# Side-chain changes in a nanobody against a DUF309 protein

The target is a DUF309 domain-containing protein from the TACK group: MDHSYYFDGNTKSISWVIENNETYAEQIRTHAENYYDLVSTEQSKYIALHVGLFWGIGRFVIKNSDTVNVMLDLKSMFDHLAENKIVNDPFIISKTRFIHQLIDQRGLQIRYNLIEQHQNRATSLLLQ

The starting binder is a nanobody: QVQLVESGGGLVQPGGSLRLSCAASGFDLSDYFMTWVRQAPGKGPEWIATIATKGRTKYADSTKGRFTISRDNAKNTLYLQMTSLKPEDTALYYCARIEVGPDGKWDQDYRGPGTQVTVSS

Here is the predicted structure of the unmutated complex.
């Protein structure tokens, strides 16, 4: 099954939207107190990517070997994940390793798509 | 081989100062969000302070303005400078490496055994 996967994050919260032909799922979560307001927006988006994907699998929205169309609204994130450009942030490097482990363990077929921020369907959830 | 070992605790009078140290081995402190947590007898753990990978800091309201978290990357050591100590600061103090798990919760799997701070006249 093919999914459209949107996600977003700021210094306070993360959100995601997972949609396919049969289902629509969305969620928002506040960052834990001990790192709330400490994460950068970029770091938060990587957290959101990981947490939302894990959640979608745990809720049986995303199944093994499914195709996930990941919608990225940051050029730097697209360059890193889709084009294999090097990043220097140790937090992002570590988070990316966990994301790749999850993808590999579930046999997911990932397609990265660069979108503009106004096209990110997860962003409005952060404003609530 | 990840280890955290705290030191610098002890008995101190109200209004006094202490500096706690947390020596890390098996990993580079600057790669992780690091935190100080305390636990008084019969109470749950209380978050005190966090230092982010890029050096930004955050403090719990109970200790804000009195405590300072810092690190020395060359020594791979985390510090907690405590001032204006009060009897209610009496607790076991420990450092921990923060991991943001895939469920979005943080985990303290890598914590030290702690160092006791007792504030008493």

The site combines a target loop, His31 to Val39, with helical surfaces carrying Gln43, Ile47, His50, Val51, Phe54, Pro90, Phe91, Lys95 and Phe98. Numbering is sequential along each chain and follows no antibody scheme. All structures and outcomes are computed, and would need testing by experiment. Each candidate is made from and compared with the parent sequence, the best design up to that point.

## Valine 100 to asparagine

Changing valine 100 to asparagine in CDR3 greatly loosens the binder's predicted grip. Val100 rests against target Tyr35, and its backbone hydrogen-bonds to target Lys95. The candidate cannot be placed reliably on the target, perhaps because a polar amide suits this hydrophobic contact poorly.

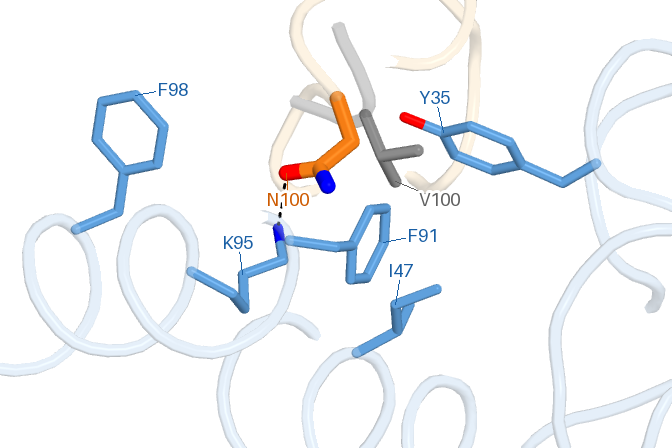
Valine 100 to asparagine, with the old side chain gray, the new one orange, and target residues including Tyr35 and Lys95 blue. In every panel, a dashed line is a polar contact in that particular model; the text goes by what most predictions agree on, which may be fewer bonds.

## Lysine 58 to methionine

The predicted consequence of changing lysine 58 to methionine is much weaker binding. In CDR2, Lys58 hydrogen-bonds to the backbone of target Glu33 and Tyr36 and lies against target Leu38. Methionine offers a nonpolar chain but cannot donate these bonds, which may explain why no dependable binding mode emerges.

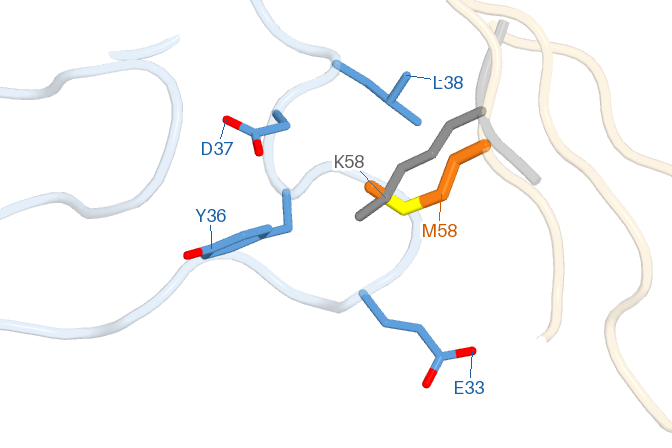
Lysine 58 to methionine, beside target Glu33, Tyr36 and Leu38.

## Valine 100 to tryptophan

With valine 100 changed to tryptophan, the candidate is expected to bind about as strongly as the parent sequence, which is retained. The indole trades valine's contacts for packing against target Ile47 and Lys95, while binder Asp103 reaches target Phe54. A larger hydrophobic residue apparently fits here.

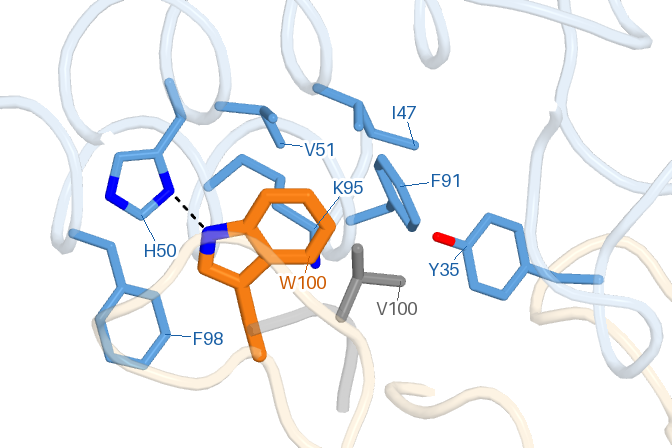
Valine 100 to tryptophan, among target Tyr35, Ile47 and Lys95.

## Aspartate 31 to threonine and threonine 50 to leucine

For aspartate 31 to threonine with threonine 50 to leucine, the prediction is far worse binding. In the parent sequence, Asp31 of CDR1 meets target Pro90, while Thr50 of CDR2 hydrogen-bonds to the backbone of target Asn34 and touches target Leu38. The candidate's placement is uncertain, and this comparison cannot separate the changes.

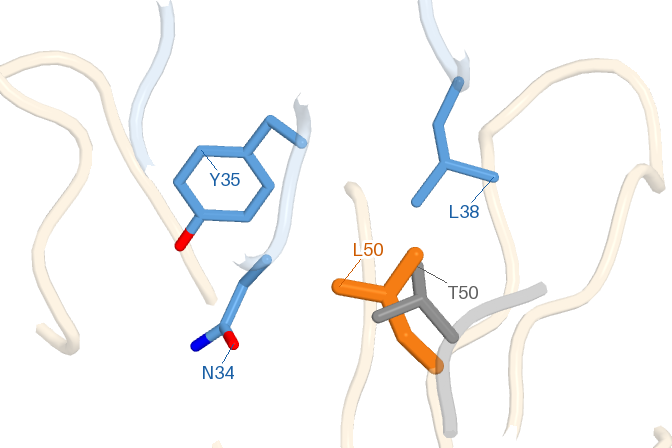
Threonine 50 to leucine, near target Asn34, Tyr35 and Leu38.

## Arginine 56 to lysine and glycine 104 to alanine

Introducing arginine 56 to lysine and glycine 104 to alanine improves predicted binding, and both are carried forward. Lys56 in CDR2 keeps the hydrogen bond to the backbone of target Asp37 and adds packing against target Leu38. In CDR3, residue 104 loses its backbone bond to target Tyr35 and only grazes target Arg29, to which binder Asp103 no longer bonds. Either change could account for the gain.

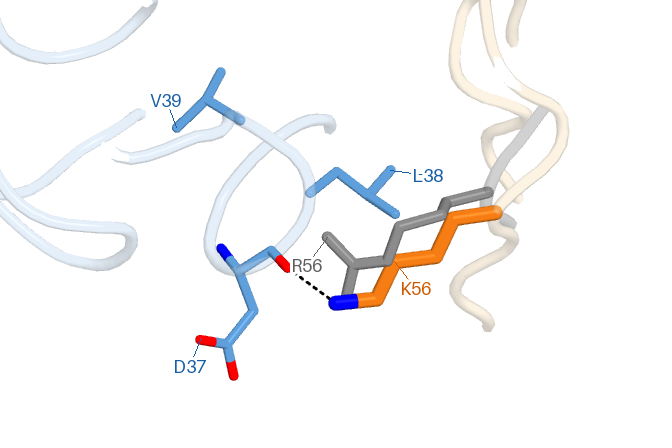
Arginine 56 to lysine, beside target Asp37, Leu38 and Val39.

## Aspartate 107 to methionine

The aspartate 107 to methionine candidate, set against the parent sequence, is modelled as an equivalent binder and is not adopted. Neither side chain at this CDR3 position makes lasting contact with the target.

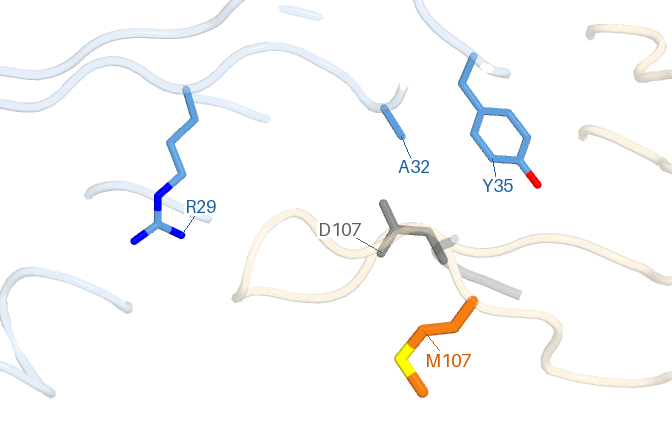
Aspartate 107 to methionine, with target Arg29, Ala32 and Tyr35.

## Threonine 50 to leucine

The binder is altered by threonine 50 to leucine alone, and its computed grip loosens sharply. Thr50 bonds to the target backbone at Asn34 and fits against target Asn34 and Leu38. Leucine gives no trustworthy complex, plausibly because it is bulkier and lacks the hydroxyl. This change therefore does harm even with binder Asp31 intact.

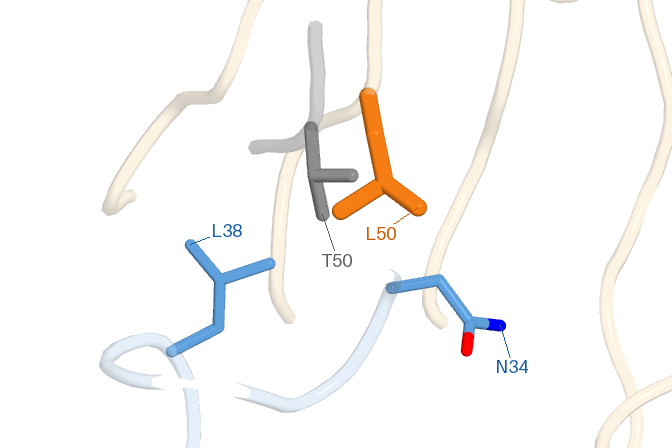
Threonine 50 to leucine, beside target Asn34 and Leu38.

## Proline 102 to alanine

Changing proline 102 to alanine results in roughly preserved predicted binding, and the parent sequence stays. The proline ring in CDR3 leans on target His50 and Phe54, whereas alanine has no stable partner. That packing thus seems dispensable.

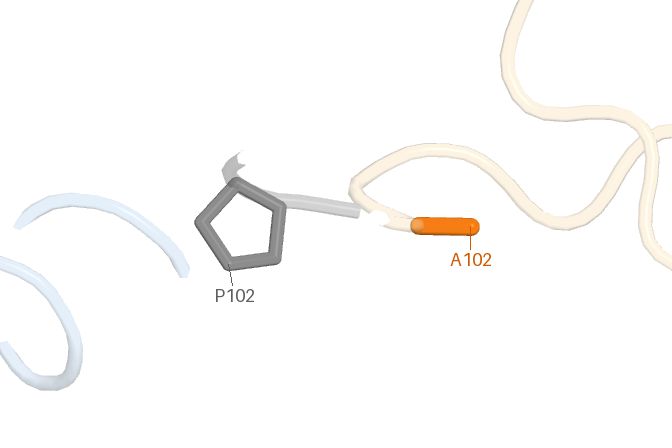
Proline 102 to alanine, with the old binder laid onto the new pose and no target residue near enough to draw.

## Lysine 58 to phenylalanine

With lysine 58 changed to phenylalanine, the candidate is predicted to bind far more weakly than the parent sequence, and its position on the target is unresolved. Like methionine, phenylalanine cannot bond to the backbone of target Glu33 and Tyr36, suggesting that hydrophobicity beside target Leu38 is no substitute for the amine.

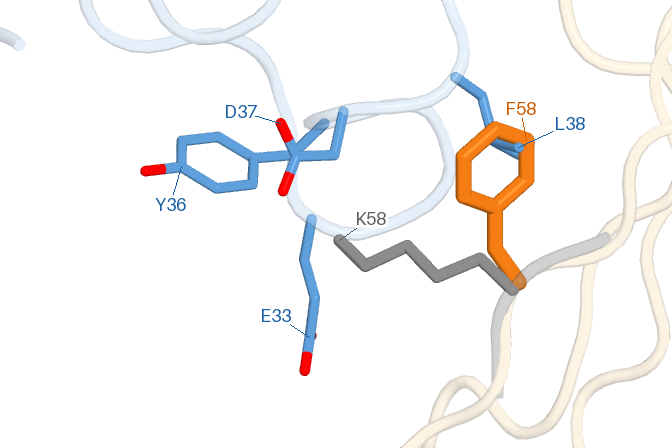
Lysine 58 to phenylalanine, superimposed on the earlier pose beside target Glu33, Tyr36 and Leu38.

## Threonine 53 to valine and tryptophan 106 to tyrosine

For threonine 53 to valine with tryptophan 106 to tyrosine, the computed verdict is little difference, and neither is kept. Residue 53 in CDR2 exchanges a glancing contact with target Gln43 for equally light ones with target Asp89, Pro90 and Phe91. In CDR3, Tyr106 loses the packing that tryptophan makes against target Asn34.

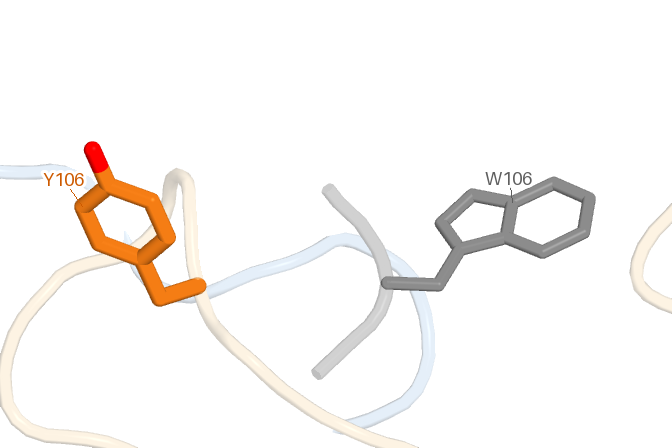
Tryptophan 106 to tyrosine, with the old binder laid onto the new pose and no target residue within drawing range.

## Proline 102 to leucine

Introducing proline 102 to leucine brings no appreciable shift in predicted binding, so proline remains. Leucine gives up target His50 and Phe54 and merely brushes target Arg29, while binder Ile98 gains contact with target Tyr35. As with alanine, the position appears tolerant.

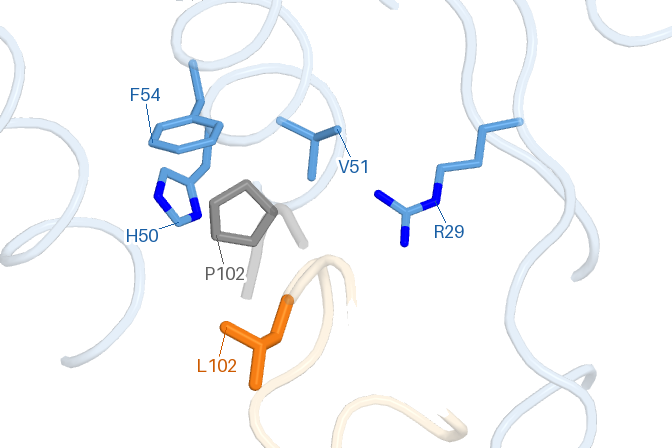
Proline 102 to leucine, with target Arg29, His50 and Phe54.

## Valine 100 to aspartate

The valine 100 to aspartate candidate is modelled as a much weaker binder than the parent sequence, with no convincing bound arrangement. Val100 here sits against target Tyr35 and Ile47, where burying a carboxylate is probably costly. Together with asparagine and tryptophan, this points to a need for hydrophobicity more than for a particular size.

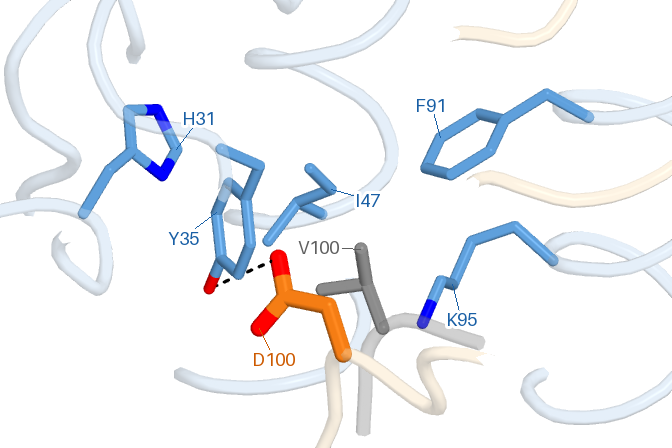
Valine 100 to aspartate, among target Tyr35, Ile47, Phe91 and Lys95.

## Lysine 54 to serine

The binder is altered by lysine 54 to serine in CDR2, and its predicted grip tightens greatly. This candidate becomes the parent sequence. Neither residue engages the target consistently, so the contacts do not explain the gain.

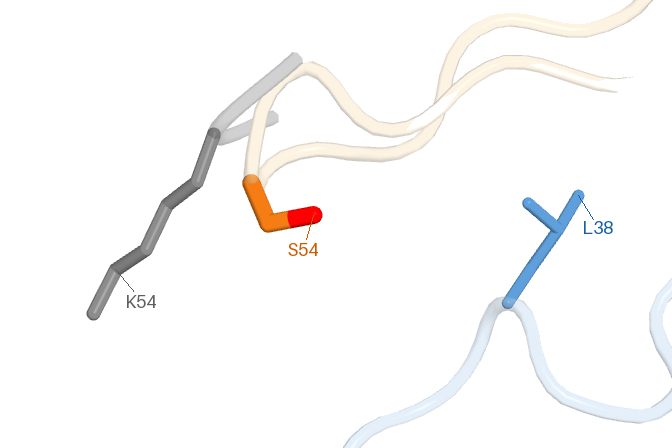
Lysine 54 to serine, with target Leu38.

## Threonine 53 to arginine and tryptophan 106 to methionine

The expected consequence of threonine 53 to arginine with tryptophan 106 to methionine is weakened binding. Arg53 replaces a hydrogen bond to target Gln43 with a salt bridge to target Asp89 and packing against target Pro90. Residue 106 moves from target Tyr35 and Ile47 to target Asn34, and binder Phe33 also loses target Tyr35. These losses may outweigh the new ion pair, although neither change is isolated.

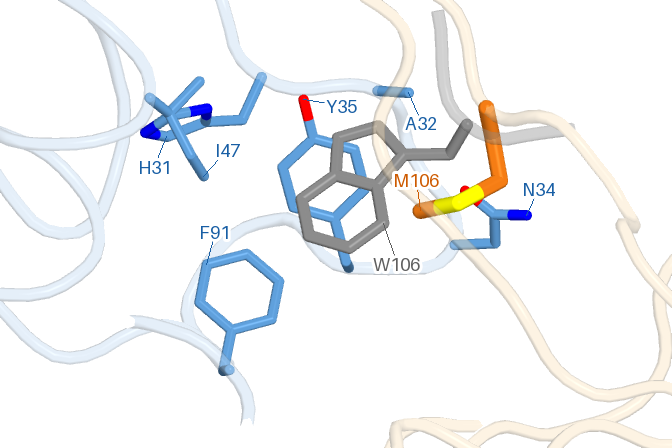
Tryptophan 106 to methionine, near target Asn34, Tyr35 and Ile47.

## Phenylalanine 33 to serine and glutamate 99 to aspartate

For phenylalanine 33 to serine with glutamate 99 to aspartate, the prediction is far worse, with no well-defined complex. Phe33 in CDR1 nestles among target Tyr35, Leu38, Val39 and Phe91, and Glu99 in CDR3 lies against target Phe98. Losing the aromatic ring is a plausible cause, but shortening residue 99 may also contribute.

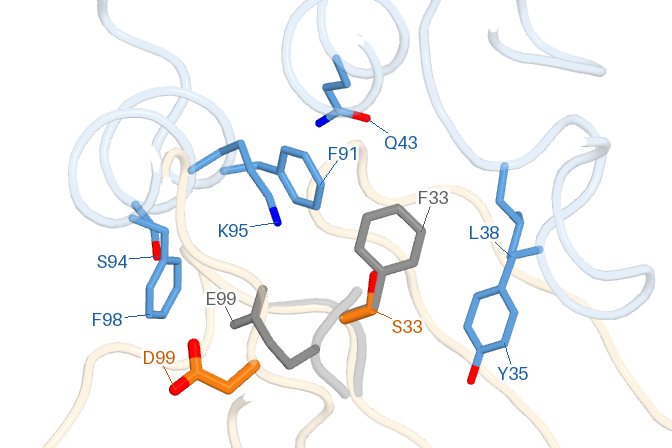
Phenylalanine 33 to serine and glutamate 99 to aspartate, superimposed on the earlier pose near target Tyr35, Leu38, Phe91 and Phe98.

## Aspartate 107 to asparagine

Introducing aspartate 107 to asparagine improves computed binding, and the change is carried forward. Neither residue has a persistent target contact to explain this. Methionine also removes the charge, without benefit in an earlier parent sequence, so neutrality alone is a doubtful explanation.

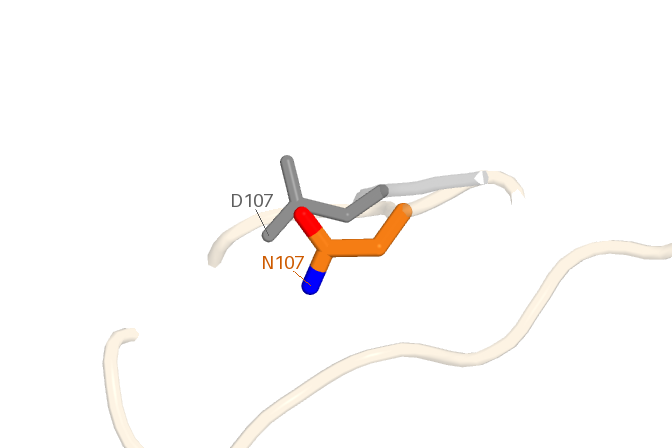
Aspartate 107 to asparagine, with no target residue close enough to show.

## Alanine 104 to aspartate

The alanine 104 to aspartate candidate is predicted to be a far weaker binder than the parent sequence. Ala104 touches target Val51, whereas aspartate meets target Ile14 and His31 and hydrogen-bonds to target His31 and Tyr35. Binder Trp47, Thr50 and Val100 gain contacts with the target loop, but binder Thr50 and Ile98 lose target Tyr35, and binder Trp106 loses target Ile47. The new bonds may not repay this rearrangement and the cost of desolvating a charge.

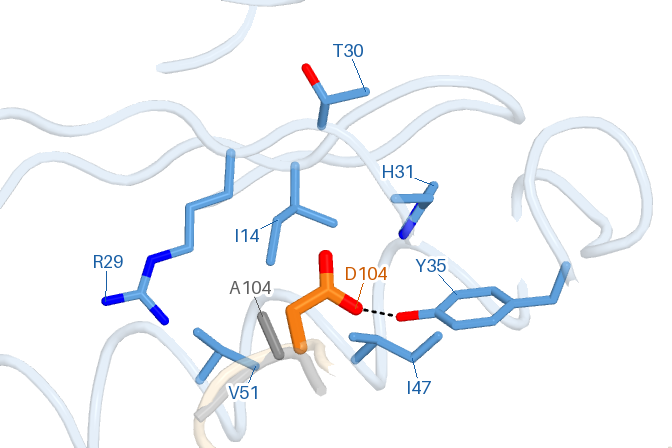
Alanine 104 to aspartate, among target Ile14, His31, Tyr35 and Val51.

## The resulting design and the target's preferences

The best design combines arginine 56 to lysine, glycine 104 to alanine, lysine 54 to serine and aspartate 107 to asparagine. It is predicted to bind far better than the start, with a confidently modelled interface.

Its sequence is: QVQLVESGGGLVQPGGSLRLSCAASGFDLSDYFMTWVRQAPGKGPEWIATIATSGKTKYADSTKGRFTISRDNAKNTLYLQMTSLKPEDTALYYCARIEVGPDAKWNQDYRGPGTQVTVSS

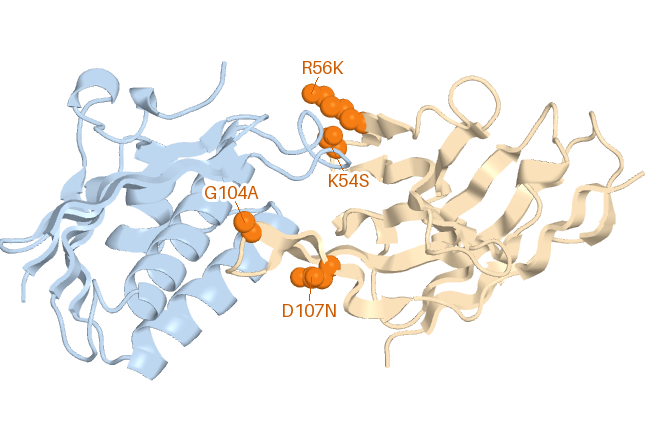
The whole final complex, with the target pale blue, the binder pale orange and side chains that differ from the start as orange spheres.

The predictions favor a binder that hydrogen-bonds to the target loop's backbone and covers the hydrophobic surface around target Tyr35, Leu38, Ile47 and Phe91. On the binder, this means lysine at 58, the small threonine at 50 and a hydrophobic residue at 100. Phe33 and Trp106 add aromatic packing, though both are changed only in pairs, and one pair with Tyr106 is tolerated. Position 102 is permissive, while serine at 54 and asparagine at 107 are favored without steady target contact. The changes to avoid are nonpolar replacements at 58, leucine at 50, asparagine or aspartate at 100, and aspartate at 104.